# Mutating a nanobody against a DUF1840 protein

The target is a DUF1840 domain-containing protein from Burkholderiaceae.

Target sequence: MIHQFQTKNAAPVIMLDDLTHRIFNAIGRPFENQGIFLPEQIPGYIERLQAAINAEQNSATSSSASDDDDQSAGLSPLGRRAYPFLELLRRAQESQEPVIWGT

Starting nanobody, numbered sequentially rather than by an antibody scheme: QVQLVESGGGLVQPGGSLRLSCAASGRGFSDYDTNWVRQPPGKGLEWVSGIGPGGDETTYADSVEGRFTIIRDNDKKMVYLQMTSLKTEDTAVYYCAKGGSAGGDGAYFYEGQGTQVTVSS

Co-folded model of the target and the binder:
Amino acid sequence: MIHQFQTKNAAPVIMLDDLTHRIFNAIGRPFENQGIFLPEQIPGYIERLQAAINAEQNSATSSSASDDDDQSAGLSPLGRRAYPFLELLRRAQESQEPVIWGT
Amino acid sequence: QVQLVESGGGLVQPGGSLRLSCAASGRGFSDYDTNWVRQPPGKGLEWVSGIGPGGDETTYADSVEGRFTIIRDNDKKMVYLQMTSLKTEDTAVYYCAKGGSAGGDGAYFYEGQGTQVTVSS
């Protein structure tokens, strides 16, 4: 099942159940077939999603640790798959708009 | 910044062929994986096929493998879906989408109007 997420003045983002479930677990939000992220919740969700991406990257690269500036070596699978959704959240944060789905 | 516009849909008989086009405008086309998704009448979206930025990684849903071919031309900023041996079950609005995976397991931006494919005798 493909889910569609949208915010005002940005392109919608679609993703399948598996990635949707993975992301919602990472941000600590139970997934329902419809819902809303309020603008005040979005910064925390961005932080948690980014932290999950970083944690997956760190566990995958045990020997090549470098400065924070140089930690771009090897993209995490979650980071590559989730990038459009993370961008949607960032645009919603900038615009102070909610994110909605399932309507 | 890339905008995608779908075209090439139409009415065909079962067993027929069509070629869909996804024309890109704007910058950064070659930075994205491009995918086709479709929405059958009264149903949700389903993923059809994807292609990597270099054109060498291609994937297909089981229902279309062997019948559909995805092709990328970065010089013309085009992605095509060559469809053959069309079935009534292929009737849908087809959309192209850009995102983080060529395999259907990612998140994707999509904003086009889609192109209607109708397979009917």

All structures and binding effects here are computed predictions, and none is an experimental finding.

1. What do Asp105Gln and Tyr108Phe together do to the binding of the starting nanobody, our first template? They are predicted to impair it greatly. Asp105 only grazes target Leu19 and Arg81, while Gln105 makes a backbone hydrogen bond to that arginine. Phe108 keeps the tyrosine's backbone hydrogen bond and packing with target Ile14, which binder Leu45 now touches too. These contacts do not explain the drop, and neither mutation is kept.

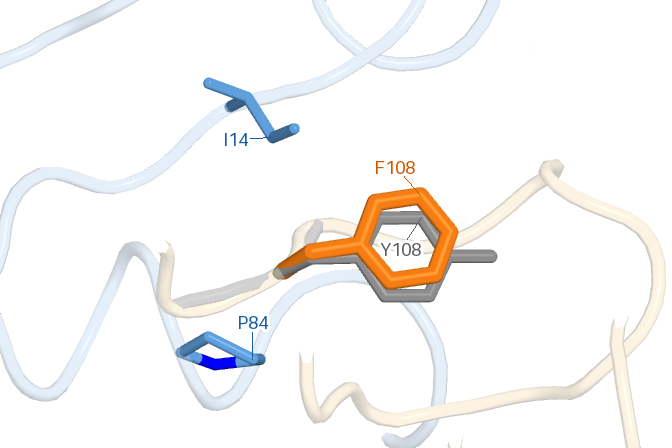
Tyr108Phe near target Ile14 and Pro84, with the old side chain gray, the new one orange and target residues blue. Only one of the repeated predictions is pictured each time, with dashes for its possible hydrogen bonds; the text counts only contacts that most of the models share.

2. What verdict would you give Gly106Met with Phe109Ile? Very unfavourable; predicted binding falls sharply. In the template, Gly106 lies close to target Ile14, Met15, Leu16, Leu19 and Arg81, and Phe109 rests against target Ala11, Val13, Pro84 and Glu87. The candidate cannot be placed reliably on the target, so its contacts are unknown. Crowding at 106, the loss of the ring at 109, or both could be responsible.

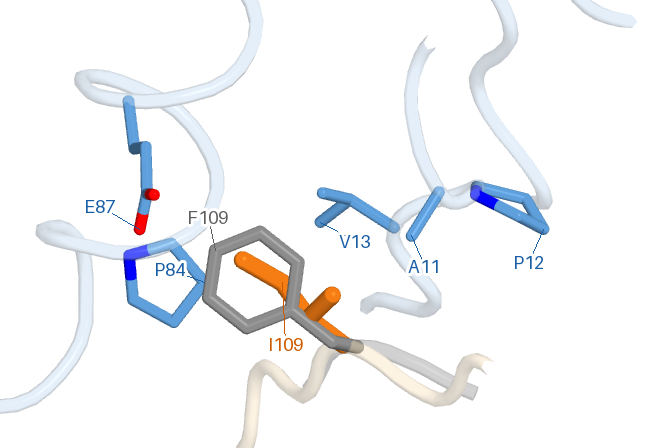
Phe109Ile with target Ala11, Pro12, Val13, Pro84 and Glu87.

3. Would you estimate that Phe109Leu strengthens, weakens or preserves binding? It weakens it, by this prediction. Leucine still meets target Ala11 and Val13 but no longer packs against the helical residues Pro84 and Glu87, which suggests that the ring is needed to span the site. Elsewhere, binder Tyr32 gains contact with target Tyr83, and binder Asp33 and Glu57 form salt bridges with target Arg80. Binder Val37 and Leu45, however, lose their packing, and binder Tyr110 loses its hydrogen bond to target Gln4.

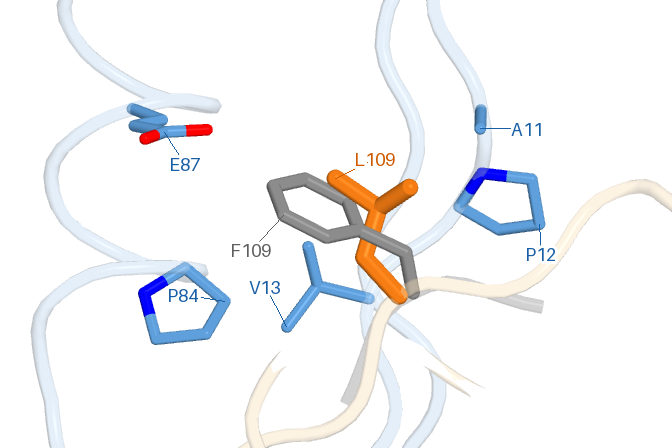
Phe109Leu beside target Ala11, Pro12, Val13, Pro84 and Glu87.

4. How does Gly100Asp affect binding? It is predicted to impair it. Gly100 makes only glancing contact with target Arg80, Arg81 and Pro84. Aspartate settles against target Arg80 but forms no salt bridge, despite the opposite charges. Perhaps this short, charged side chain gives up some of its surrounding water and gets too little in return.

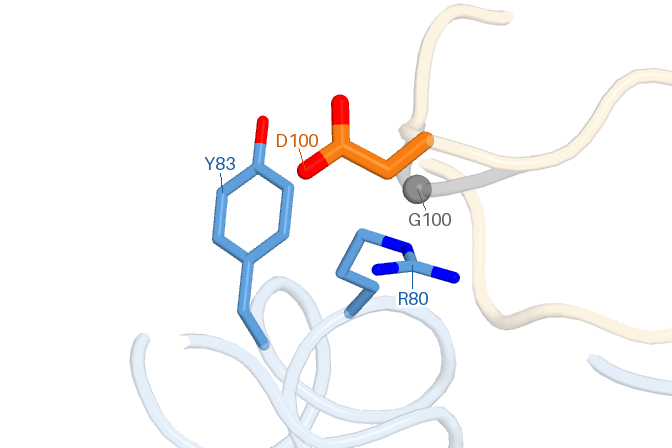
Gly100Asp with target Arg80 and Tyr83.

5. How would you judge Tyr108Phe on its own? Unfavourable; modelled binding goes down. Removing the hydroxyl leaves the backbone hydrogen bond and packing with target Ile14 intact, so the residue's own contacts offer no explanation. Elsewhere, binder Leu45 gains contact with target Ile14, while binder Tyr110 loses its hydrogen bond to target Gln4. The decline is smaller than in candidate 1, suggesting that Asp105Gln adds to the harm there.

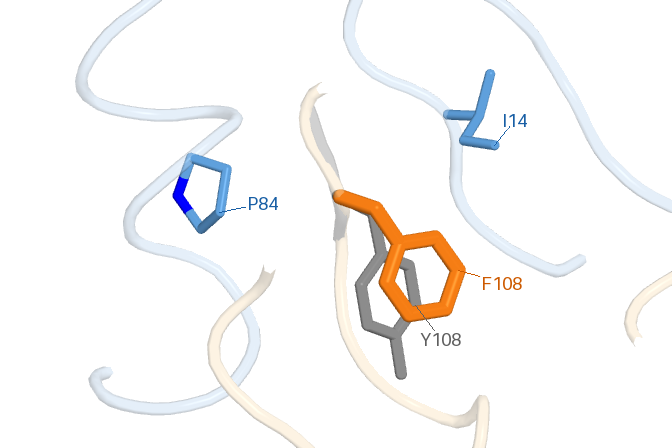
Tyr108Phe alongside target Ile14 and Pro84.

6. Is Gly106Phe likely to strengthen, weaken or preserve binding? It weakens it greatly, by this estimate. Glycine sits between the target strand carrying Ile14, Met15 and Leu16 and the target's helical Leu19 and Arg81, touching each only lightly. With phenylalanine, no dependable bound arrangement emerges. The glycine's sparse contacts may therefore mark a tight passage with no room for a ring.

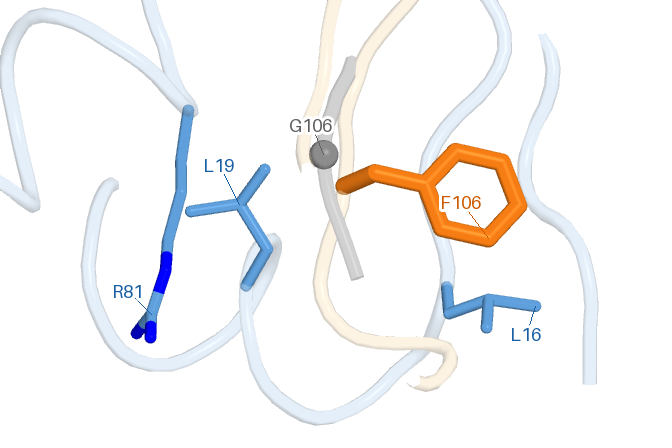
Gly106Phe with target Leu16, Leu19 and Arg81.

7. What does Phe109Gly do to binding? It impairs it in the prediction. The ring's packing against target Ala11, Val13, Pro84 and Glu87 gives way to faint contact with target Pro12, Val13 and Pro84. Neighbouring binder Tyr110 also stops packing against target Gln4 and Ile14. Binder Tyr32 reaches target Tyr83 and binder Lys98 forms a salt bridge with target Glu87, but these apparently cannot replace the lost packing.

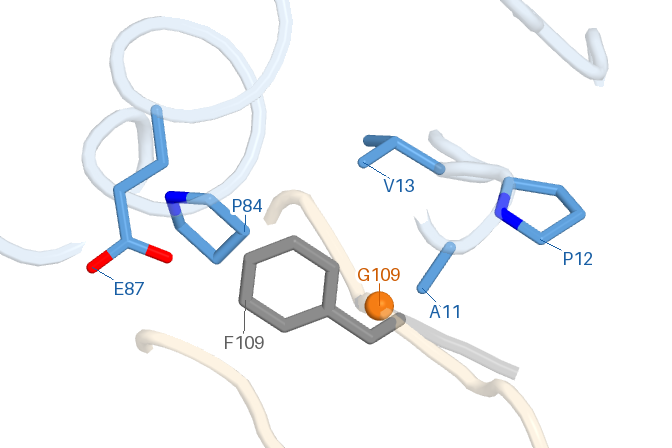
Phe109Gly near target Ala11, Pro12, Val13, Pro84 and Glu87.

8. What is your verdict on Gly104His with Tyr108Leu? Strongly unfavourable; computed binding drops a long way. In the template, Gly104 brushes target Leu16, and Tyr108 holds target Ile14 through packing and a backbone hydrogen bond. The candidate yields no trustworthy complex to compare. Glycine permits backbone turns that histidine resists, which could matter, but this pair does not separate the two mutations.

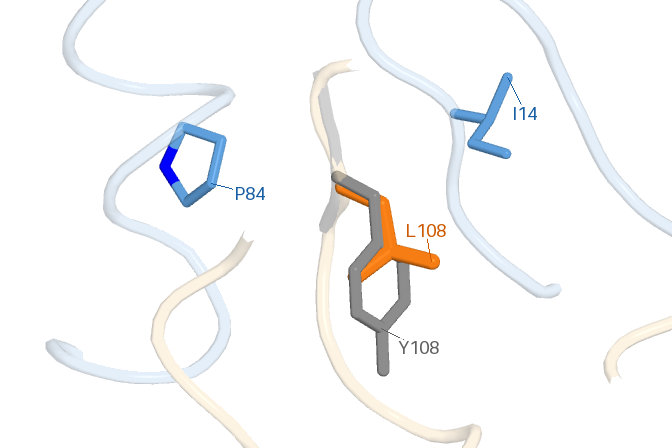
Tyr108Leu with target Ile14 and Pro84.

9. Would you expect Gly106Trp to strengthen, weaken or preserve binding? It is predicted to weaken it severely. The largest side chain replaces a glycine that skims target Ile14, Met15, Leu16, Leu19 and Arg81, and the nanobody's placement becomes uncertain. The candidates carrying methionine or phenylalanine here behave alike, so a shortage of room is a reasonable inference for all three.

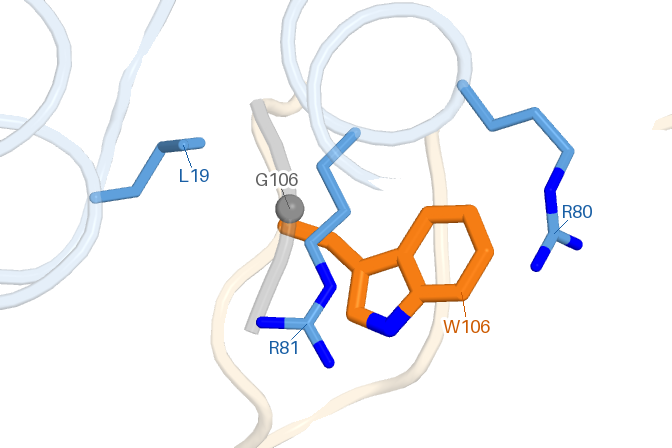
Gly106Trp beside target Leu19, Arg80 and Arg81.

10. What effect does Gly100Leu have on binding? It is predicted to enhance it. Where glycine hardly reaches target Arg80, Arg81 and Pro84, leucine lies against target Arg80 and Tyr83. The arginine's hydrocarbon stem and the tyrosine's ring probably offer a nonpolar surface that suits leucine better than the aspartate tried earlier. This candidate becomes the template.

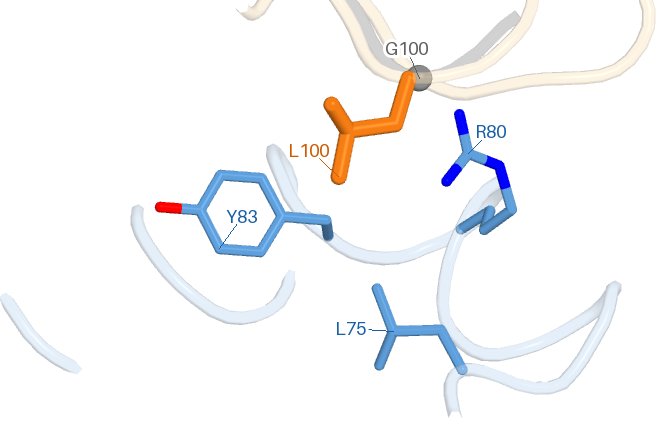
Gly100Leu with target Leu75, Arg80 and Tyr83.

11. What verdict does Ala107Trp deserve? Very unfavourable; predicted binding falls steeply. Ala107 nestles against target Met15 and Pro84, and its backbone hydrogen-bonds to the backbone of target Arg81. The tryptophan candidate has no reliable bound structure. With the two main chains this close, there is probably space for a methyl group but not for a double ring.

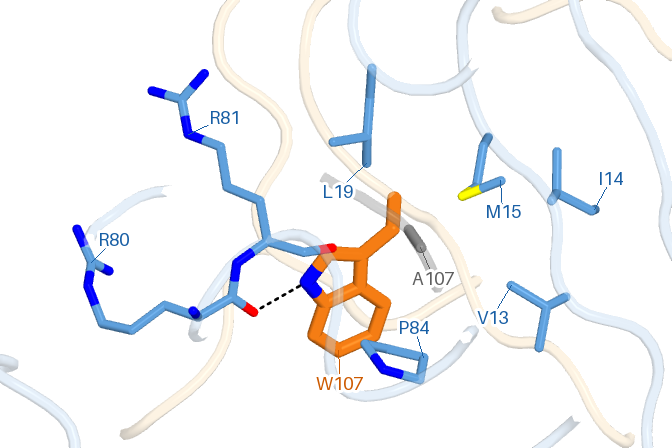
Ala107Trp among target Val13, Ile14, Met15, Leu19, Arg80, Arg81 and Pro84.

12. Do Asp33Ser and Tyr108Leu together strengthen, weaken or preserve binding? They strengthen it, by this prediction. Binder position 33 has no lasting contact with the target before or after. Leu108 retains the backbone hydrogen bond and packing with target Ile14, and binder Leu45 joins in against that isoleucine. A snugger nonpolar cluster is plausible, as is an indirect effect of removing the charge, so neither mutation can take the credit alone. Both enter the template.

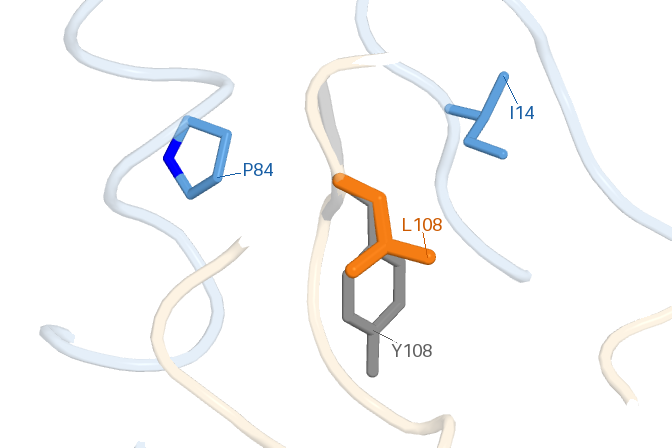
Tyr108Leu next to target Ile14 and Pro84.

13. What do Asp31Asn and Leu100Thr do to binding? They are expected to impair it. Neither residue at binder position 31 touches the target consistently. Thr100 keeps contact with target Tyr83 but trades leucine's packing against target Arg80 for a hydrogen bond to its backbone. Binder Phe109 also loses a contact it makes with target Tyr83 in the template. Reduced packing may be the cost, though the two mutations are not tested apart.

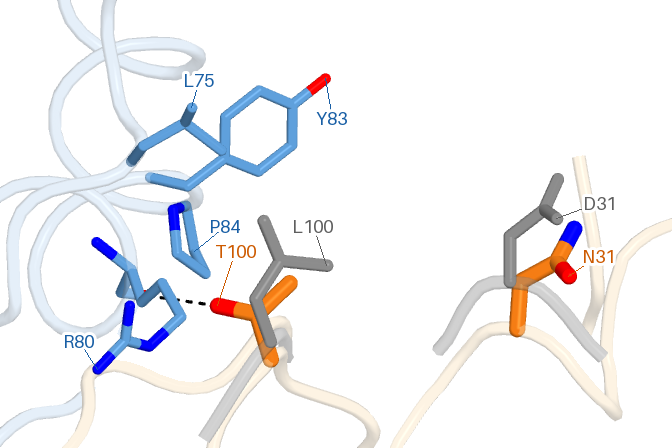
Leu100Thr and Asp31Asn with target Leu75, Arg80, Tyr83 and Pro84.

14. How would you rate Leu100Arg for binding the target? Neutral; predicted binding is about flat. Like leucine, arginine rests against target Arg80 and Tyr83, and it adds a hydrogen bond to the tyrosine. Its long stem seems to stand in for leucine, while repulsion from target Arg80 may offset the new bond. The template keeps Leu100.

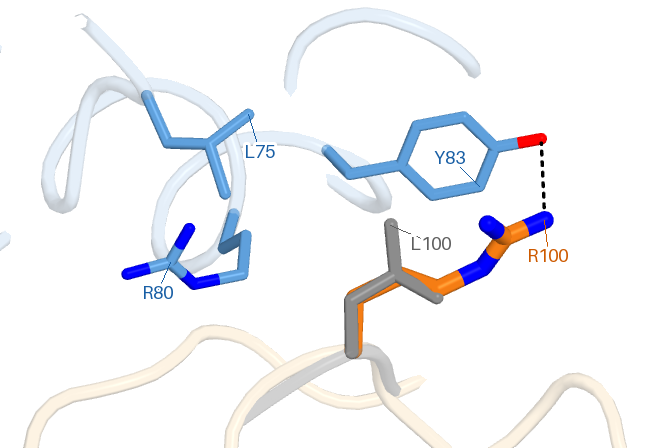
Leu100Arg near target Leu75, Arg80 and Tyr83.

15. What is your best estimate for Tyr110Leu: stronger, weaker or unchanged binding? Stronger, as modelled. Leucine keeps the backbone hydrogen bond with target Pro12 and the packing against target Ile14, but gives up the tyrosine's contact with target Gln4. No new contact accounts for the gain, although a compact aliphatic side chain may simply fit the isoleucine better. Leu110 joins the template.

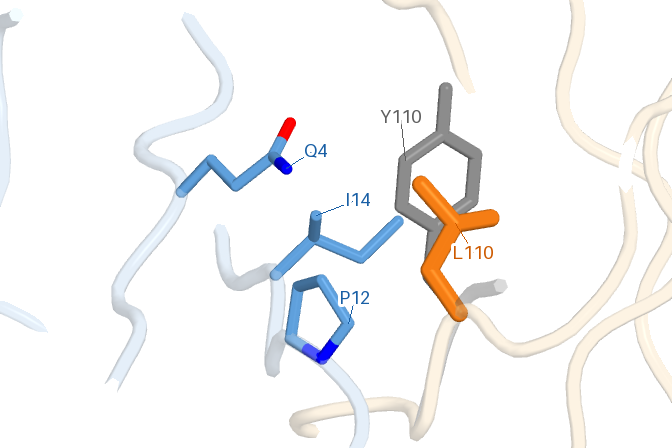
Tyr110Leu with target Gln4, Pro12 and Ile14.

16. How does Gly99Phe change binding? It is predicted to impair it greatly. Binder Gly99 just brushes target Pro84, and phenylalanine finds no steady partner on the target at all. That small difference in contacts does not explain so large a loss. The ring may disturb the base of the nanobody's long binding loop.

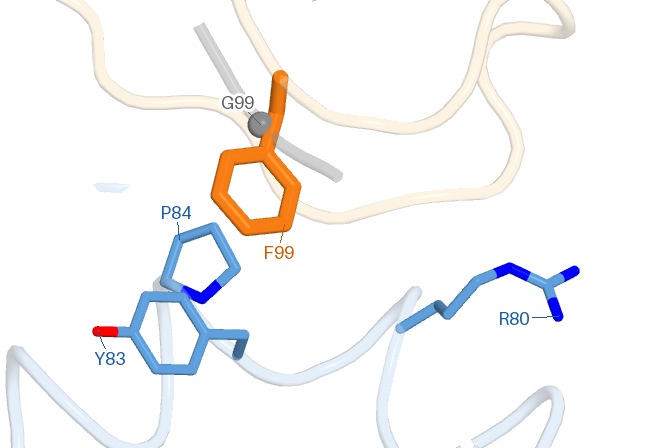
Gly99Phe beside target Arg80, Tyr83 and Pro84.

17. What verdict would you reach on Asp105Tyr? Unfavourable; computed binding goes down. In the current template, Asp105 engages target Arg81 through packing, a salt bridge and a backbone hydrogen bond. Tyrosine retains only the backbone bond. Losing the negative charge is the likely cause, which would also fit the poor showing of candidate 1 with its neutral glutamine, although the starting design shows no such salt bridge.

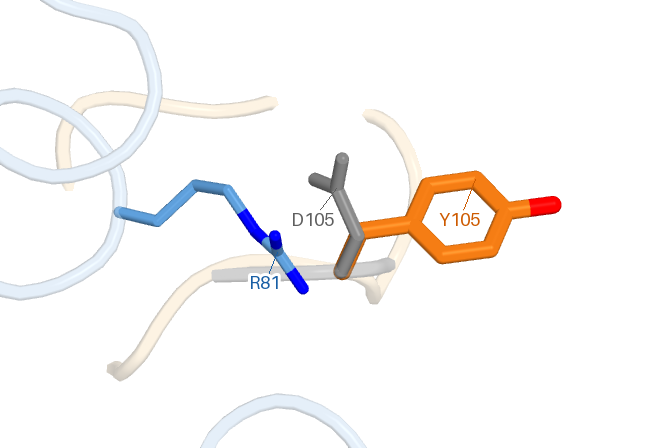
Asp105Tyr with target Arg81.

18. Does Ala107Asp strengthen, weaken or preserve binding? It weakens it greatly, according to the prediction. Alanine fits against target Met15 and Pro84 while bonding to the backbone of target Arg81, whereas the aspartate candidate cannot be positioned with confidence. Burying a charge in this close, nonpolar spot is probably costly. Taken with the tryptophan result, this points to a site that wants a small, uncharged residue.

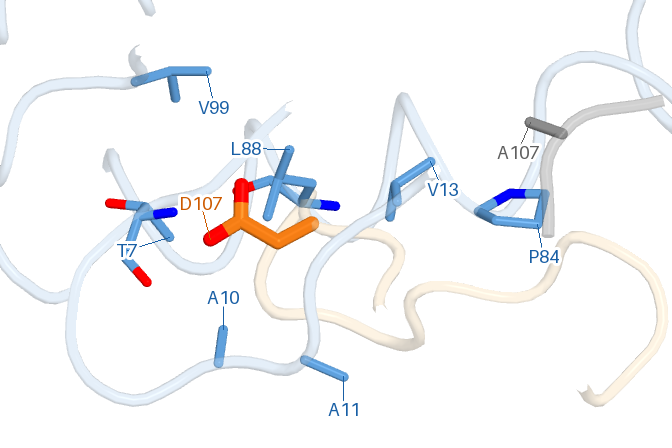
Ala107Asp, laid onto the template's pose, with target Thr7, Ala10, Ala11, Val13, Pro84, Leu88 and Val99.

19. What do Leu108Tyr and Leu110Tyr, which restore two starting tyrosines, do to binding? They are predicted to impair it. Tyr108 keeps the backbone hydrogen bond with target Ile14 but loses leucine's packing there. Tyr110 keeps leucine's contacts, adds packing against target Gln4 and Pro12, and hydrogen-bonds to that glutamine. Meanwhile, binder Phe109 loses touch with target Tyr83. The lost packing may outweigh these additions, though the pair leaves each mutation's share open. Both leucines stay.

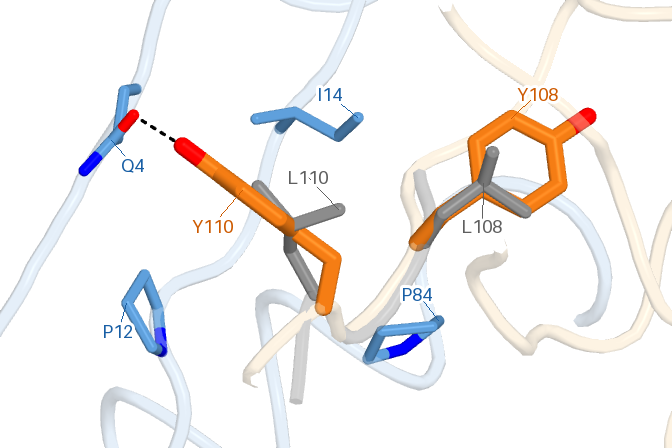
Leu110Tyr and Leu108Tyr with target Gln4, Pro12, Ile14 and Pro84.

The best design overall is candidate 15, which carries Asp33Ser, Gly100Leu, Tyr108Leu and Tyr110Leu. It is predicted to bind far better than the starting nanobody, and its interface is modelled with confidence.

Final sequence: QVQLVESGGGLVQPGGSLRLSCAASGRGFSDYSTNWVRQPPGKGLEWVSGIGPGGDETTYADSVEGRFTIIRDNDKKMVYLQMTSLKTEDTAVYYCAKGLSAGGDGALFLEGQGTQVTVSS

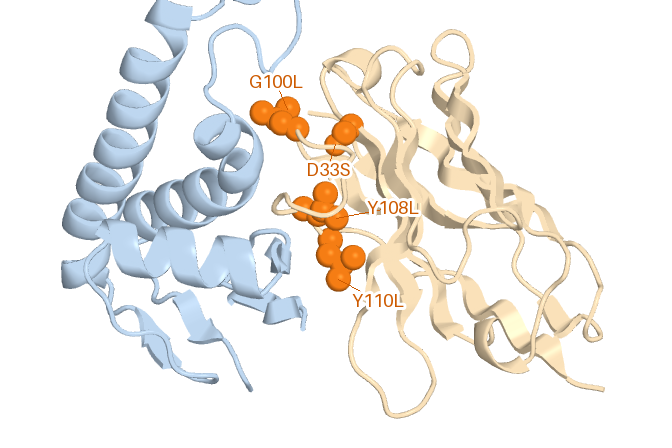
The whole final complex, with the target pale blue, the binder pale orange and the side chains that differ from the start as orange spheres.

Against this target, the predictions favour a binder loop that pairs its backbone with the target's and covers the adjoining helical surface. Binder positions 107, 108 and 110 supply the backbone hydrogen bonds, to target Arg81, Ile14 and Pro12 respectively. Target Ile14 gathers nonpolar side chains from binder Val37, Leu108 and Leu110, while binder Leu45 covers target Ile2. Leucine is preferred to tyrosine at 110, whereas the gain with leucine at 108 is seen only alongside other changes.

On the helical side, the predictions favour phenylalanine at binder position 109, reaching from target Val13 to target Tyr83, Pro84 and Glu87. Binder position 100 does best with enough hydrocarbon to lie against target Arg80 and Tyr83, as leucine and arginine both do. Binder position 105 prefers aspartate opposite target Arg81.

The predictions also favour keeping the binder's Gly99, Gly106 and Ala107 small, and perhaps Gly104 too. They argue against bulk at those positions, a negative charge at 100 or 107, and removing the ring at 109, even when new salt bridges appear elsewhere.